# Side-chain changes in a minibinder for SlyA

The target is the transcriptional regulator SlyA from Eubacteriales.

Target sequence: MESNKYIDFVDMWNLIEATSTEFFYDRLAKIGLHRGQPKMLRFLGENDGCRQKDIADRFFLRAASVSGVLNTLEKQGLIERRQNPRSRRETLIYLTEQGKDKLVQVHKFYEEINELWFEDFSEDEYEDLMELLGKLQKSLEKQNQKEQEDKNR

Starting binder sequence: SEEEQKELKQKILTEAYKVLSDLKDLIDELDEKLDDVIASDDGDKELEKFYEDSIKAVIKINSDYTKAVVKFRKQ

In silico complex, binder last:
């Protein structure tokens, strides 16, 4: 089994993942952020006052992983937790003013990525890439749906 | 024999892909450790730097080893 479509795809994905991880780490450090923090800040910018569960659900993450990132963001002064007025045992998560300022830096960082990563792509090539990735994602959803239907029979 | 060499290559590749998976897990574990240190009230900057440097090193190893594994498979 030296070559097949699936193994070739996995190898390509591993190369992209490893290279992008290296790219992100060096650049996130320059704006004082770590892996996972930019997407948390973005989500909070659009969903201020959400619960920790809302974040875990959005990103398909375990509660412990989300809690760790949130604890770090709180220590950095980027978020704060407030008691839910409708449920005394539930906390809601808000961006601080420093968190909002950091989110501006995150947006600039994503614009830089957009320019650097797709510099050699035409607009049509980028749209084709996204269409083909979407087709693959839909194919995978279809296969998962078939498996779930077989289990329910 | 050529068949024995192919079987050895496949065995080596299986082990290599497991190592790649372990490297990704290690990066995640070190990220969690760094988060814990940053969140602590101790302000231990030396420990923060240790984890930051460790994460950077493992990320580099993961990138380089991934390239080597893919190259080896395609030979």
């Amino acid at each position: 089994m030296e070559s097949n479509k699936y193994i070739d795809f996995v190898d390509m994905w591993n190369l992209i993942e490893a290279t992008s991880t290296e790219f992100f780490y060096d650049r996130l450090a320059k704006i004082g952020l770590h892996r996972g923090q930019p997407k948390m800040l973005r989500f909070l910018g659009e969903n201020d006052g959400c619960r920790q569960k809302d974040i875990a659900d959005r990103f398909f993450l375990r509660a412990a992983s989300v809690s760790g990132v949130l604890n770090t963001l709180e220590k950095q002064g980027l978020i704060e937790r407030r008691q839910n007025p409708r449920s005394r045992r539930e906390t809601l998560i808000y961006l601080t003013e420093q968190g909002k300022d950091k989110l501006v830096q995150v947006h600039k960082f994503y614009e830089e990525i957009n320019e650097l990563w797709f510099e050699d792509f035409s607009e049509d090539e980028y749209e084709d890439l996204m269409e083909l990735l979407g087709k693959l994602q839909k194919s995978l959803e279809k296969q998962n749906q078939k498996e779930q239907e077989d289990k329910n029979r | 024999s050529e068949e024995e060499q192919k079987e050895l290559k496949q065995k080596i590749l299986t082990e290599a892909y497991k190592v790649l998976s372990d490297l990704k897990d290690l990066i995640d574990e070190l990220d969690e450790k760094l988060d814990d240190v940053i969140a602590s009230d101790d302000g231990d900057k030396e420990l923060e730097k240790f984890y930051e440097d460790s994460i950077k090193a493992v990320i580099k190893i993961n990138s380089d080893y991934t390239k080597a594994v893919v190259k080896f498979r395609k030979q």

All structures and outcomes below are computed predictions, plausible but untested by experiment.

## Step 1

Q: Binder L34 rests against target H34, I38 against target T72, and V70 against target D11 and L15. How do L34Q, I38E and V70E together affect affinity relative to the reference, the best design so far?

A: Predicted affinity decreases, so the starting design remains the reference. The variant cannot be placed reliably on the target, leaving its contacts unknown. Making three hydrophobic contact residues polar probably removes too much packing, but their shares cannot be separated.

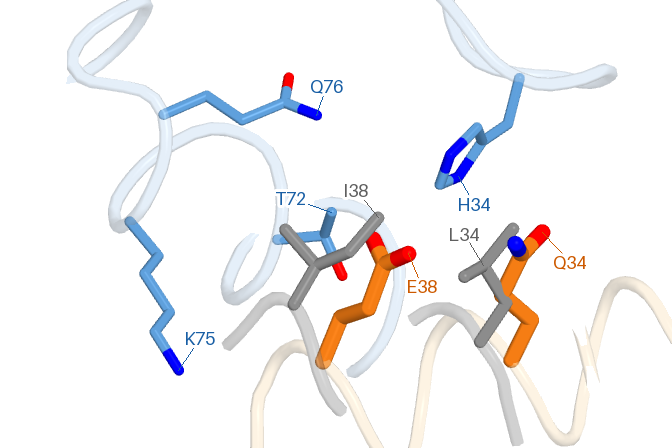
Binder changes I38E and L34Q near target H34, T72, K75 and Q76, with old side chains gray, new ones orange and target residues blue. In every panel, a dashed line is a polar contact in that particular model; the discussion ignores those that don't recur across predictions.

## Step 2

Q: On the first helix, binder D31 forms a salt bridge with target R35, while D35 touches target G68 and hydrogen-bonds to T72. Is the D31S, D35H variant affinity-enhancing, affinity-reducing or neutral?

A: It is predicted to be strongly affinity-enhancing and becomes the reference. Binder H35 hydrogen-bonds to target T72 and the backbone of R35, and nestles against Q37, G68, V69 and T72. Binder S31 only grazes target R35, which binder I27 now contacts. The histidine ring seems to fill this site better than aspartate, though the gain belongs to the pair.

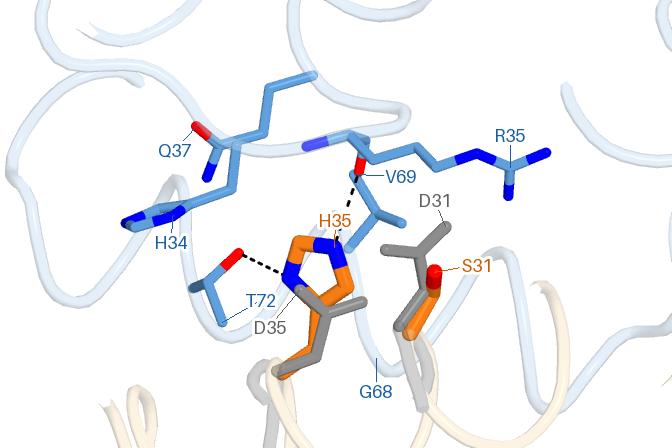
D35H and D31S with target H34, R35, Q37, G68, V69 and T72.

## Step 3

Q: Binder H35 both packs and hydrogen-bonds between target R35 and T72. How does H35L look for binding?

A: Unremarkable: modelled binding is about the same, and the reference stands. Leucine contacts target H34, V69 and T72, with only a backbone hydrogen bond to T72. Bonds from binder I38 to target K75 and binder E52 to target H34 disappear, while binder S31 and A39 gain packing. Filling the site with an uncharged group may matter more than histidine's particular bonds.

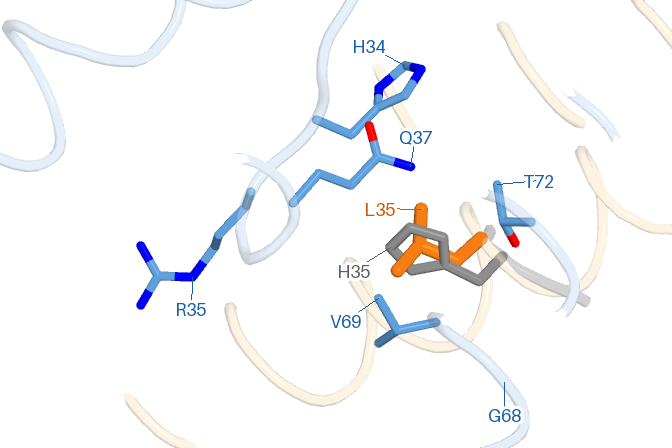
H35L with target H34, R35, Q37, G68, V69 and T72.

## Step 4

Q: Binder I27 lies against target R35, K56 against target Y25, and V70 against target D11 and L15. Would skipping I27V, K56M and V70I mean missing a better binder?

A: No, predicted binding declines, and the set is dropped. V27 still touches target R35 and M56 reaches Y25 and D26. However, I70 loses target L15, and binder E52 loses its backbone hydrogen bond to Y25. Either loss could contribute, suggesting that even conservative substitutions can disturb the fit.

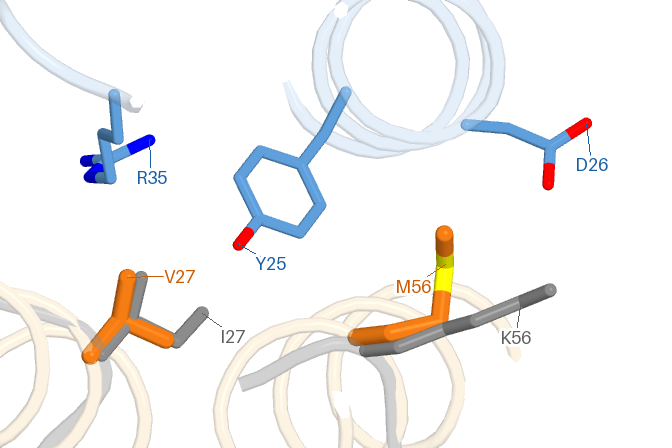
K56M and I27V with target Y25, D26 and R35.

## Step 5

Q: On the second helix, binder E52 hydrogen-bonds to target Y25 and H34. Binder R73 touches target I7 and forms salt bridges with D8 and D11. What do E52S and R73M do to affinity?

A: Predicted affinity falls sharply, and neither is kept. S52 hardly reaches target Y25, and M73 lies against L15 instead. Binder Y17 and K24 lose their hydrogen bonds to target D11 and N14, and K24 ends up near the like-charged target R35. Removing polar anchors at both ends of the helix probably lets the binder shift.

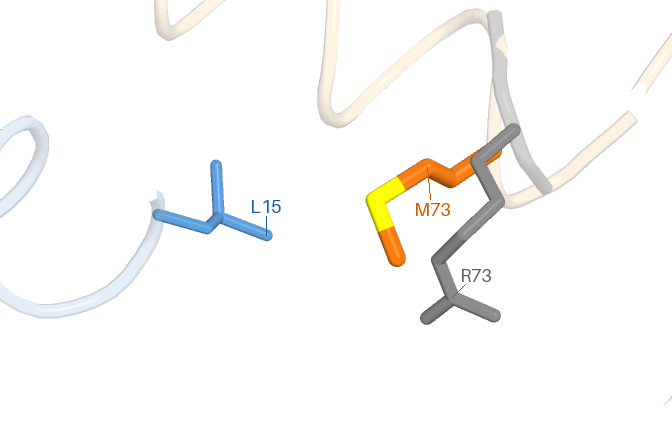
R73M with target L15, the old binder superimposed on the new pose.

## Step 6

Q: Binder K6 has no lasting target contact, K24 bonds to target N14 and E17, and H35 sits between target R35 and T72. Do K6R, K24L and H35E together enhance affinity, reduce it or leave it alone?

A: They are predicted to reduce it greatly and are discarded. No dependable binding pose emerges. A negative charge may be costly in a site that accepts histidine and leucine, but the other changes could share the blame.

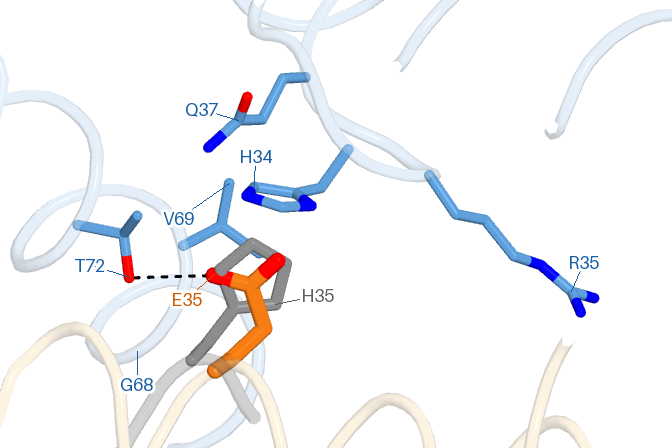
H35E with target H34, R35, Q37, G68, V69 and T72.

## Step 7

Q: Binder H35 touches target Q37, G68, V69 and T72, while binder Y65 makes no regular target contact. How do H35D and Y65N look for binding?

A: Poor: modelled binding deteriorates, so the reference stays. D35 merely brushes target G68, V69 and T72, and N65 makes no stable contact. The bonds from binder I38 to target K75 and binder E52 to target H34 also go. A short, charged side chain probably underfills the site, although Y65N could affect the binder's own fold.

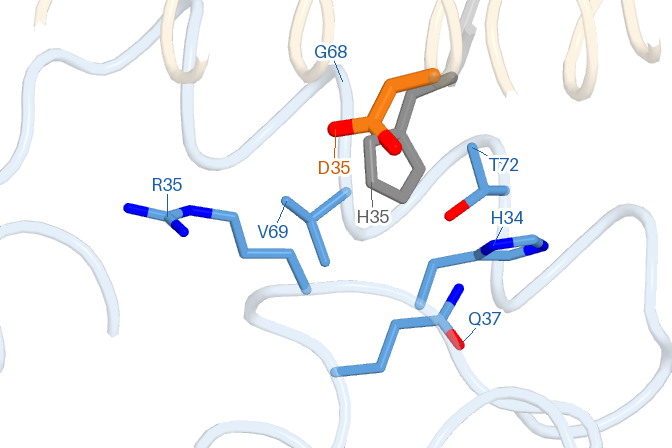
H35D with target H34, R35, Q37, G68, V69 and T72.

## Step 8

Q: Binder I38 packs against target H34 and T72, and its backbone bonds to K75. Would passing over I38Q mean missing a better binder?

A: No, binding is predicted to weaken, and isoleucine stays. Glutamine still touches target T72 and gains a hydrogen bond to H34. But binder H35 loses packing and a hydrogen bond at T72, and binder E52 loses its bond to H34. This single change suggests that a hydrophobic residue here supports the neighbouring contacts.

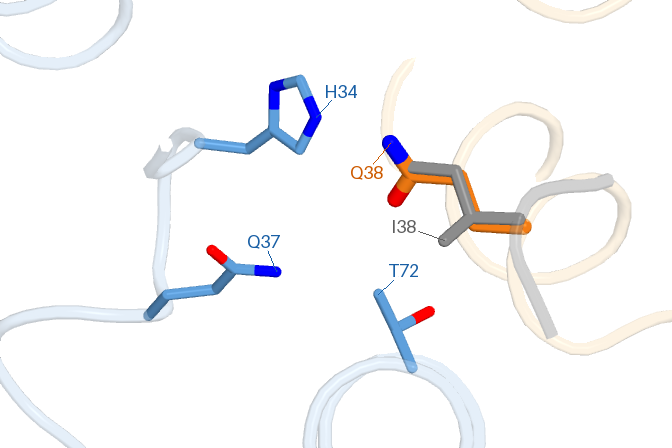
I38Q with target H34, Q37 and T72.

## Step 9

Q: Binder K24 bonds to target N14 and E17, N62 grazes target A18, and K74 has no consistent contact. How do K24R, N62S and K74Y affect affinity?

A: There is no discernible predicted effect, and none is adopted. R24 keeps the salt bridge to target E17, and S62 still grazes A18. Y74 packs against target Y6, I7 and D11 and hydrogen-bonds to D11 and the D8 backbone. Binder R73 meanwhile loses its packing on I7 and D11, so the tyrosine may largely replace existing contact.

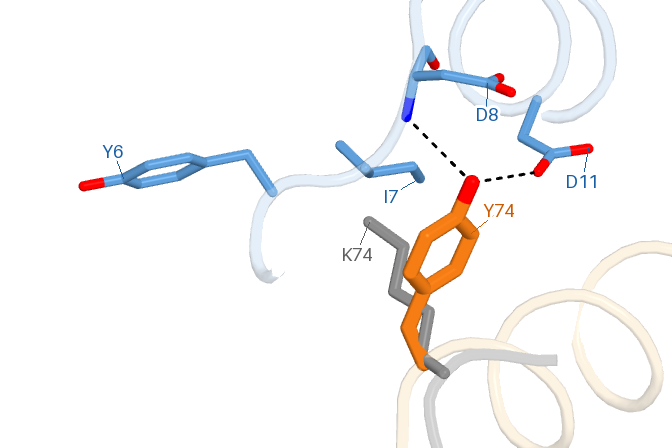
K74Y with target Y6, I7, D8 and D11.

## Step 10

Q: Binder S31 just brushes target R35, and E52 hydrogen-bonds to target Y25 and H34. Is the S31D, E52K variant enhancing, reducing or neutral for affinity?

A: It is affinity-reducing in the prediction and is set aside. D31 packs against target R35, while binder I27 loses that contact. K52 keeps only the backbone bond to target Y25. Losing glutamate's side-chain bonds is a plausible cause, consistent with step 5, though neither step isolates it.

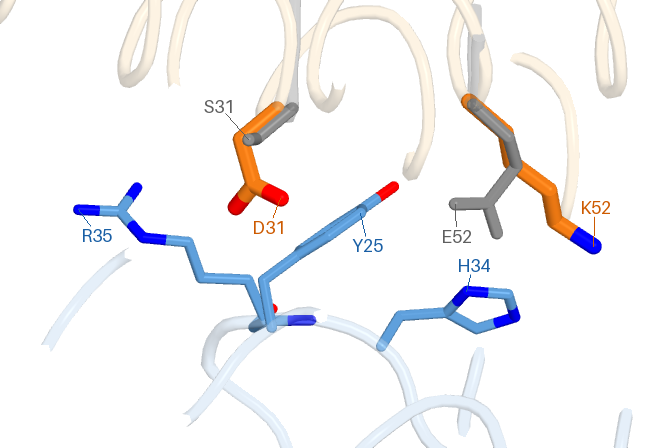
E52K and S31D with target Y25, H34 and R35.

## Step 11

Q: Binder K67 leans on target L15. How does K67L look for binding?

A: Predicted binding is essentially unchanged, and lysine stays. Leucine touches the same target residue. The hydrocarbon stem of lysine probably already supplies the packing available here.

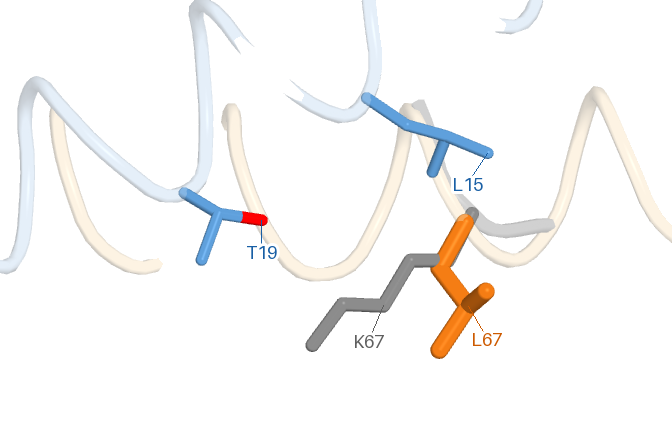
K67L with target L15 and T19.

## Step 12

Q: Binder K6 has no persistent contact, E32 bonds to target R62 and S65, and K67 touches target L15. Would omitting K6S, E32M and K67E mean missing a better binder?

A: No, the variant is expected to bind about as well, and the reference holds. S6 skims target M1, M32 packs against A64 and S65, and E67 still touches L15. New packing may offset the lost salt bridge, and position 67 appears indifferent to charge.

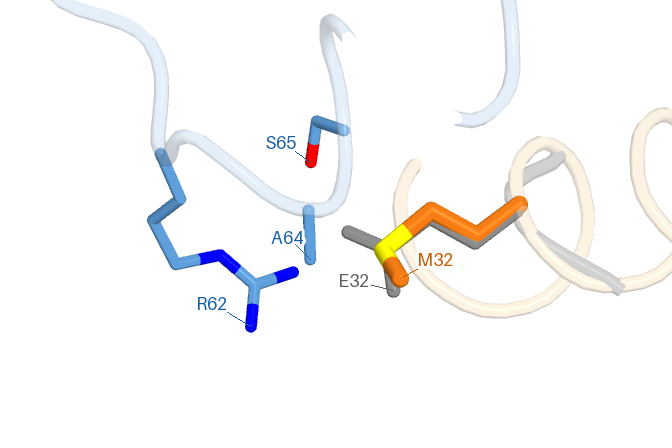
E32M with target R62, A64 and S65.

## Step 13

Q: Binder S63, midway along the second helix, hydrogen-bonds to target E22. What is the effect of S63V on affinity?

A: Predicted affinity increases, and this variant becomes the reference. Valine gives up the hydrogen bond and packs against target A18 and E22, while binder K9 gains contact with target M1. Covering the methyl group of A18 and the stem of E22 is probably worth more than a polar bond that competes with water.

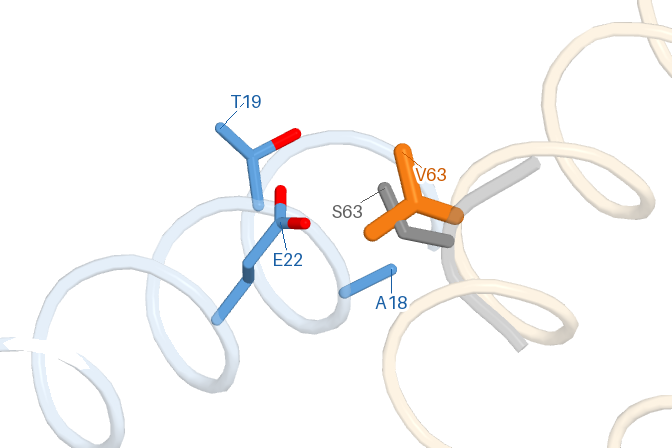
S63V with target A18, T19 and E22.

## Step 14

Q: Binder L13, L20 and K60 only graze target M1, N14 and E22, respectively. Are L13H, L20A and K60R together affinity-enhancing, affinity-reducing or neutral?

A: Neutral in the prediction, so they are not carried forward. H13 hydrogen-bonds to target D11, R60 forms a salt bridge with E22, and A20 has no lasting contact. Binder K6 also pairs with target E2, and binder Y17 touches N14. The contacts do not explain why these additions bring no gain.

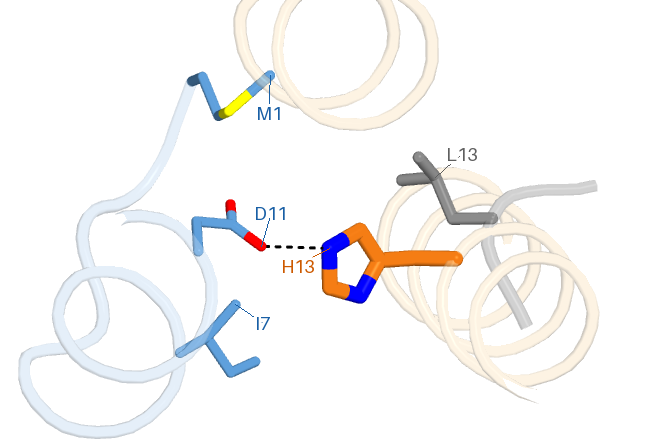
L13H with target M1, I7 and D11.

## Step 15

Q: Binder I38 contacts target H34, T72 and K75, F50 has no steady partner on the target, and N62 brushes target A18. How do I38L, F50K and N62R look for binding?

A: Promising: modelled binding improves, and all three enter the reference. L38 keeps the packing against target H34 and T72, while K50 makes no stable contact. Binder R62 lies against target A18 and takes over from binder K24 as the salt-bridge partner of target E17. Arginine's combination of reach and charge may help, but no change is tested alone.

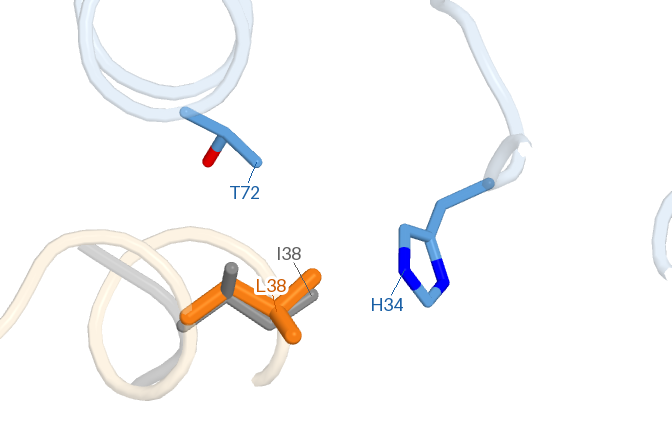
I38L with target H34 and T72.

## Step 16

Q: Neither binder K6 nor Y51 stays in contact with the target. Would leaving out K6E and Y51F mean missing a better binder?

A: No, predicted binding is about the same, and the reference is retained. Neither new residue engages the target, which probably explains the indifference.

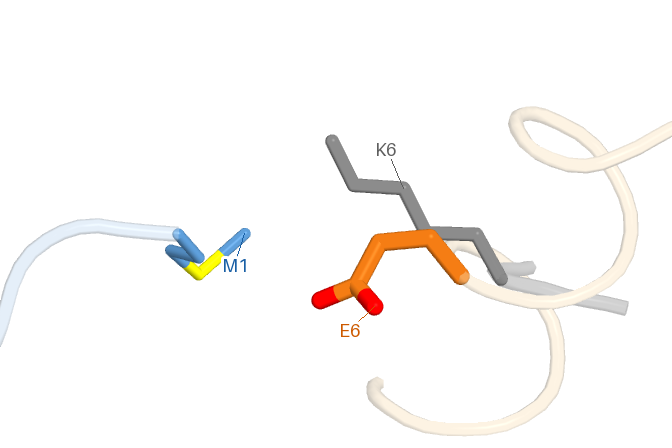
K6E with target M1.

## Step 17

Q: Binder K24 now only skims target E17, while E32 forms a salt bridge with target R62 and a hydrogen bond with S65. How do K24M and E32S affect affinity?

A: Computed affinity shows no clear difference, and neither is kept. M24 grazes target R35, S32 loses steady contact, and binder R62 stops packing against target A18. Together with step 12, this suggests that the bonds of E32 are dispensable.

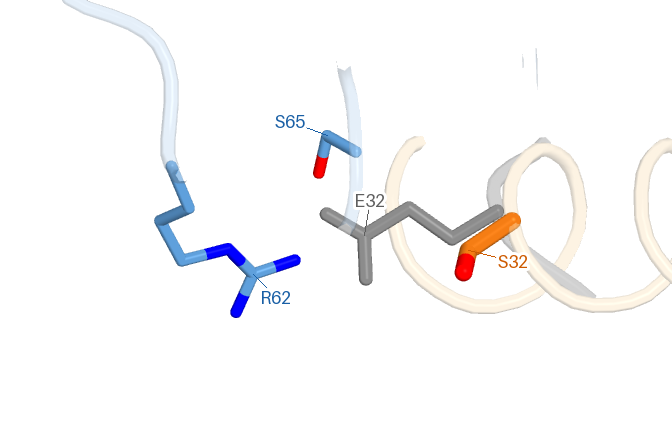
E32S with target R62 and S65.

## Step 18

Q: Binder K6 has no regular contact, S31 brushes target R35, and T66 rests on target N14 and L15. Is the K6E, S31D, T66A variant affinity-enhancing, affinity-reducing or neutral?

A: It is predicted to be neutral, leaving the reference in place. E6 grazes target S3, D31 again takes the place of binder I27 against target R35, and A66 keeps only L15. Binder R73 gains packing on target D8. Aspartate seems tolerable at 31, which points toward positions 35 and 52 as the larger influences in steps 2 and 10.

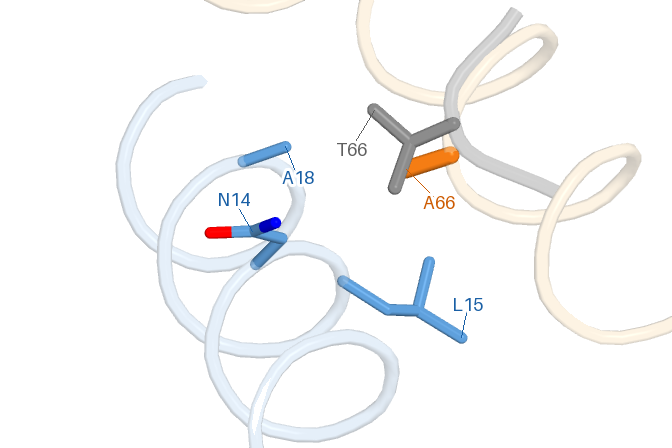
T66A with target N14, L15 and A18.

## What SlyA wants from a binder

The best design comes from step 15 and carries D31S, D35H, I38L, F50K, N62R and S63V. It is predicted to bind far better than the starting design, with a confidently modelled interface.

Final binder sequence: SEEEQKELKQKILTEAYKVLSDLKDLIDELSEKLHDVLASDDGDKELEKKYEDSIKAVIKIRVDYTKAVVKFRKQ

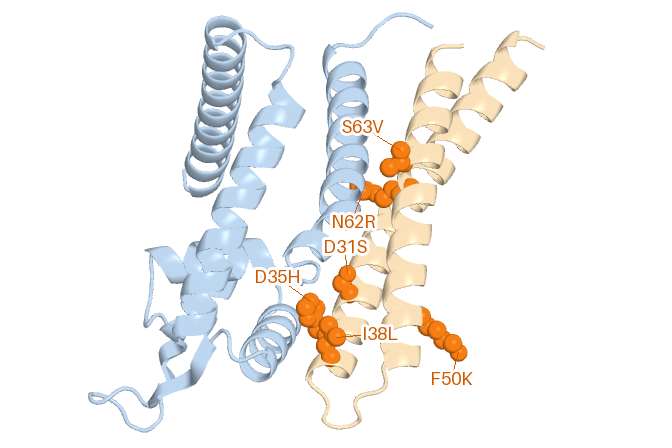
The whole final complex, with the target pale blue, the binder pale orange and side chains that differ from the start as orange spheres.

On the binder's first helix, the predictions favor a substantial uncharged residue at 35, histidine or leucine, beside target V69 and T72. Position 38 suits leucine or isoleucine against target H34 and T72. Binder D28 pairs with target R35 and Y17 with target D11 in the final model, though neither position is varied.

On the second helix, they favor valine over serine at 63, against target A18 and E22. Evidence from combined changes supports E52 bonding to target Y25 and H34, R62 pairing with target E17, V70 packing against target L15, and R73 pairing with target D8 and D11. Binder I55, K56 and I59 cover target Y25, while positions 6, 32 and 67 appear permissive.

The predictions argue against glutamine at 38 and, less directly, against acidic residues at 35 or 38 and against removing E52 and R73 together. They give little reason to add polar bonds for their own sake, especially at the cost of close packing.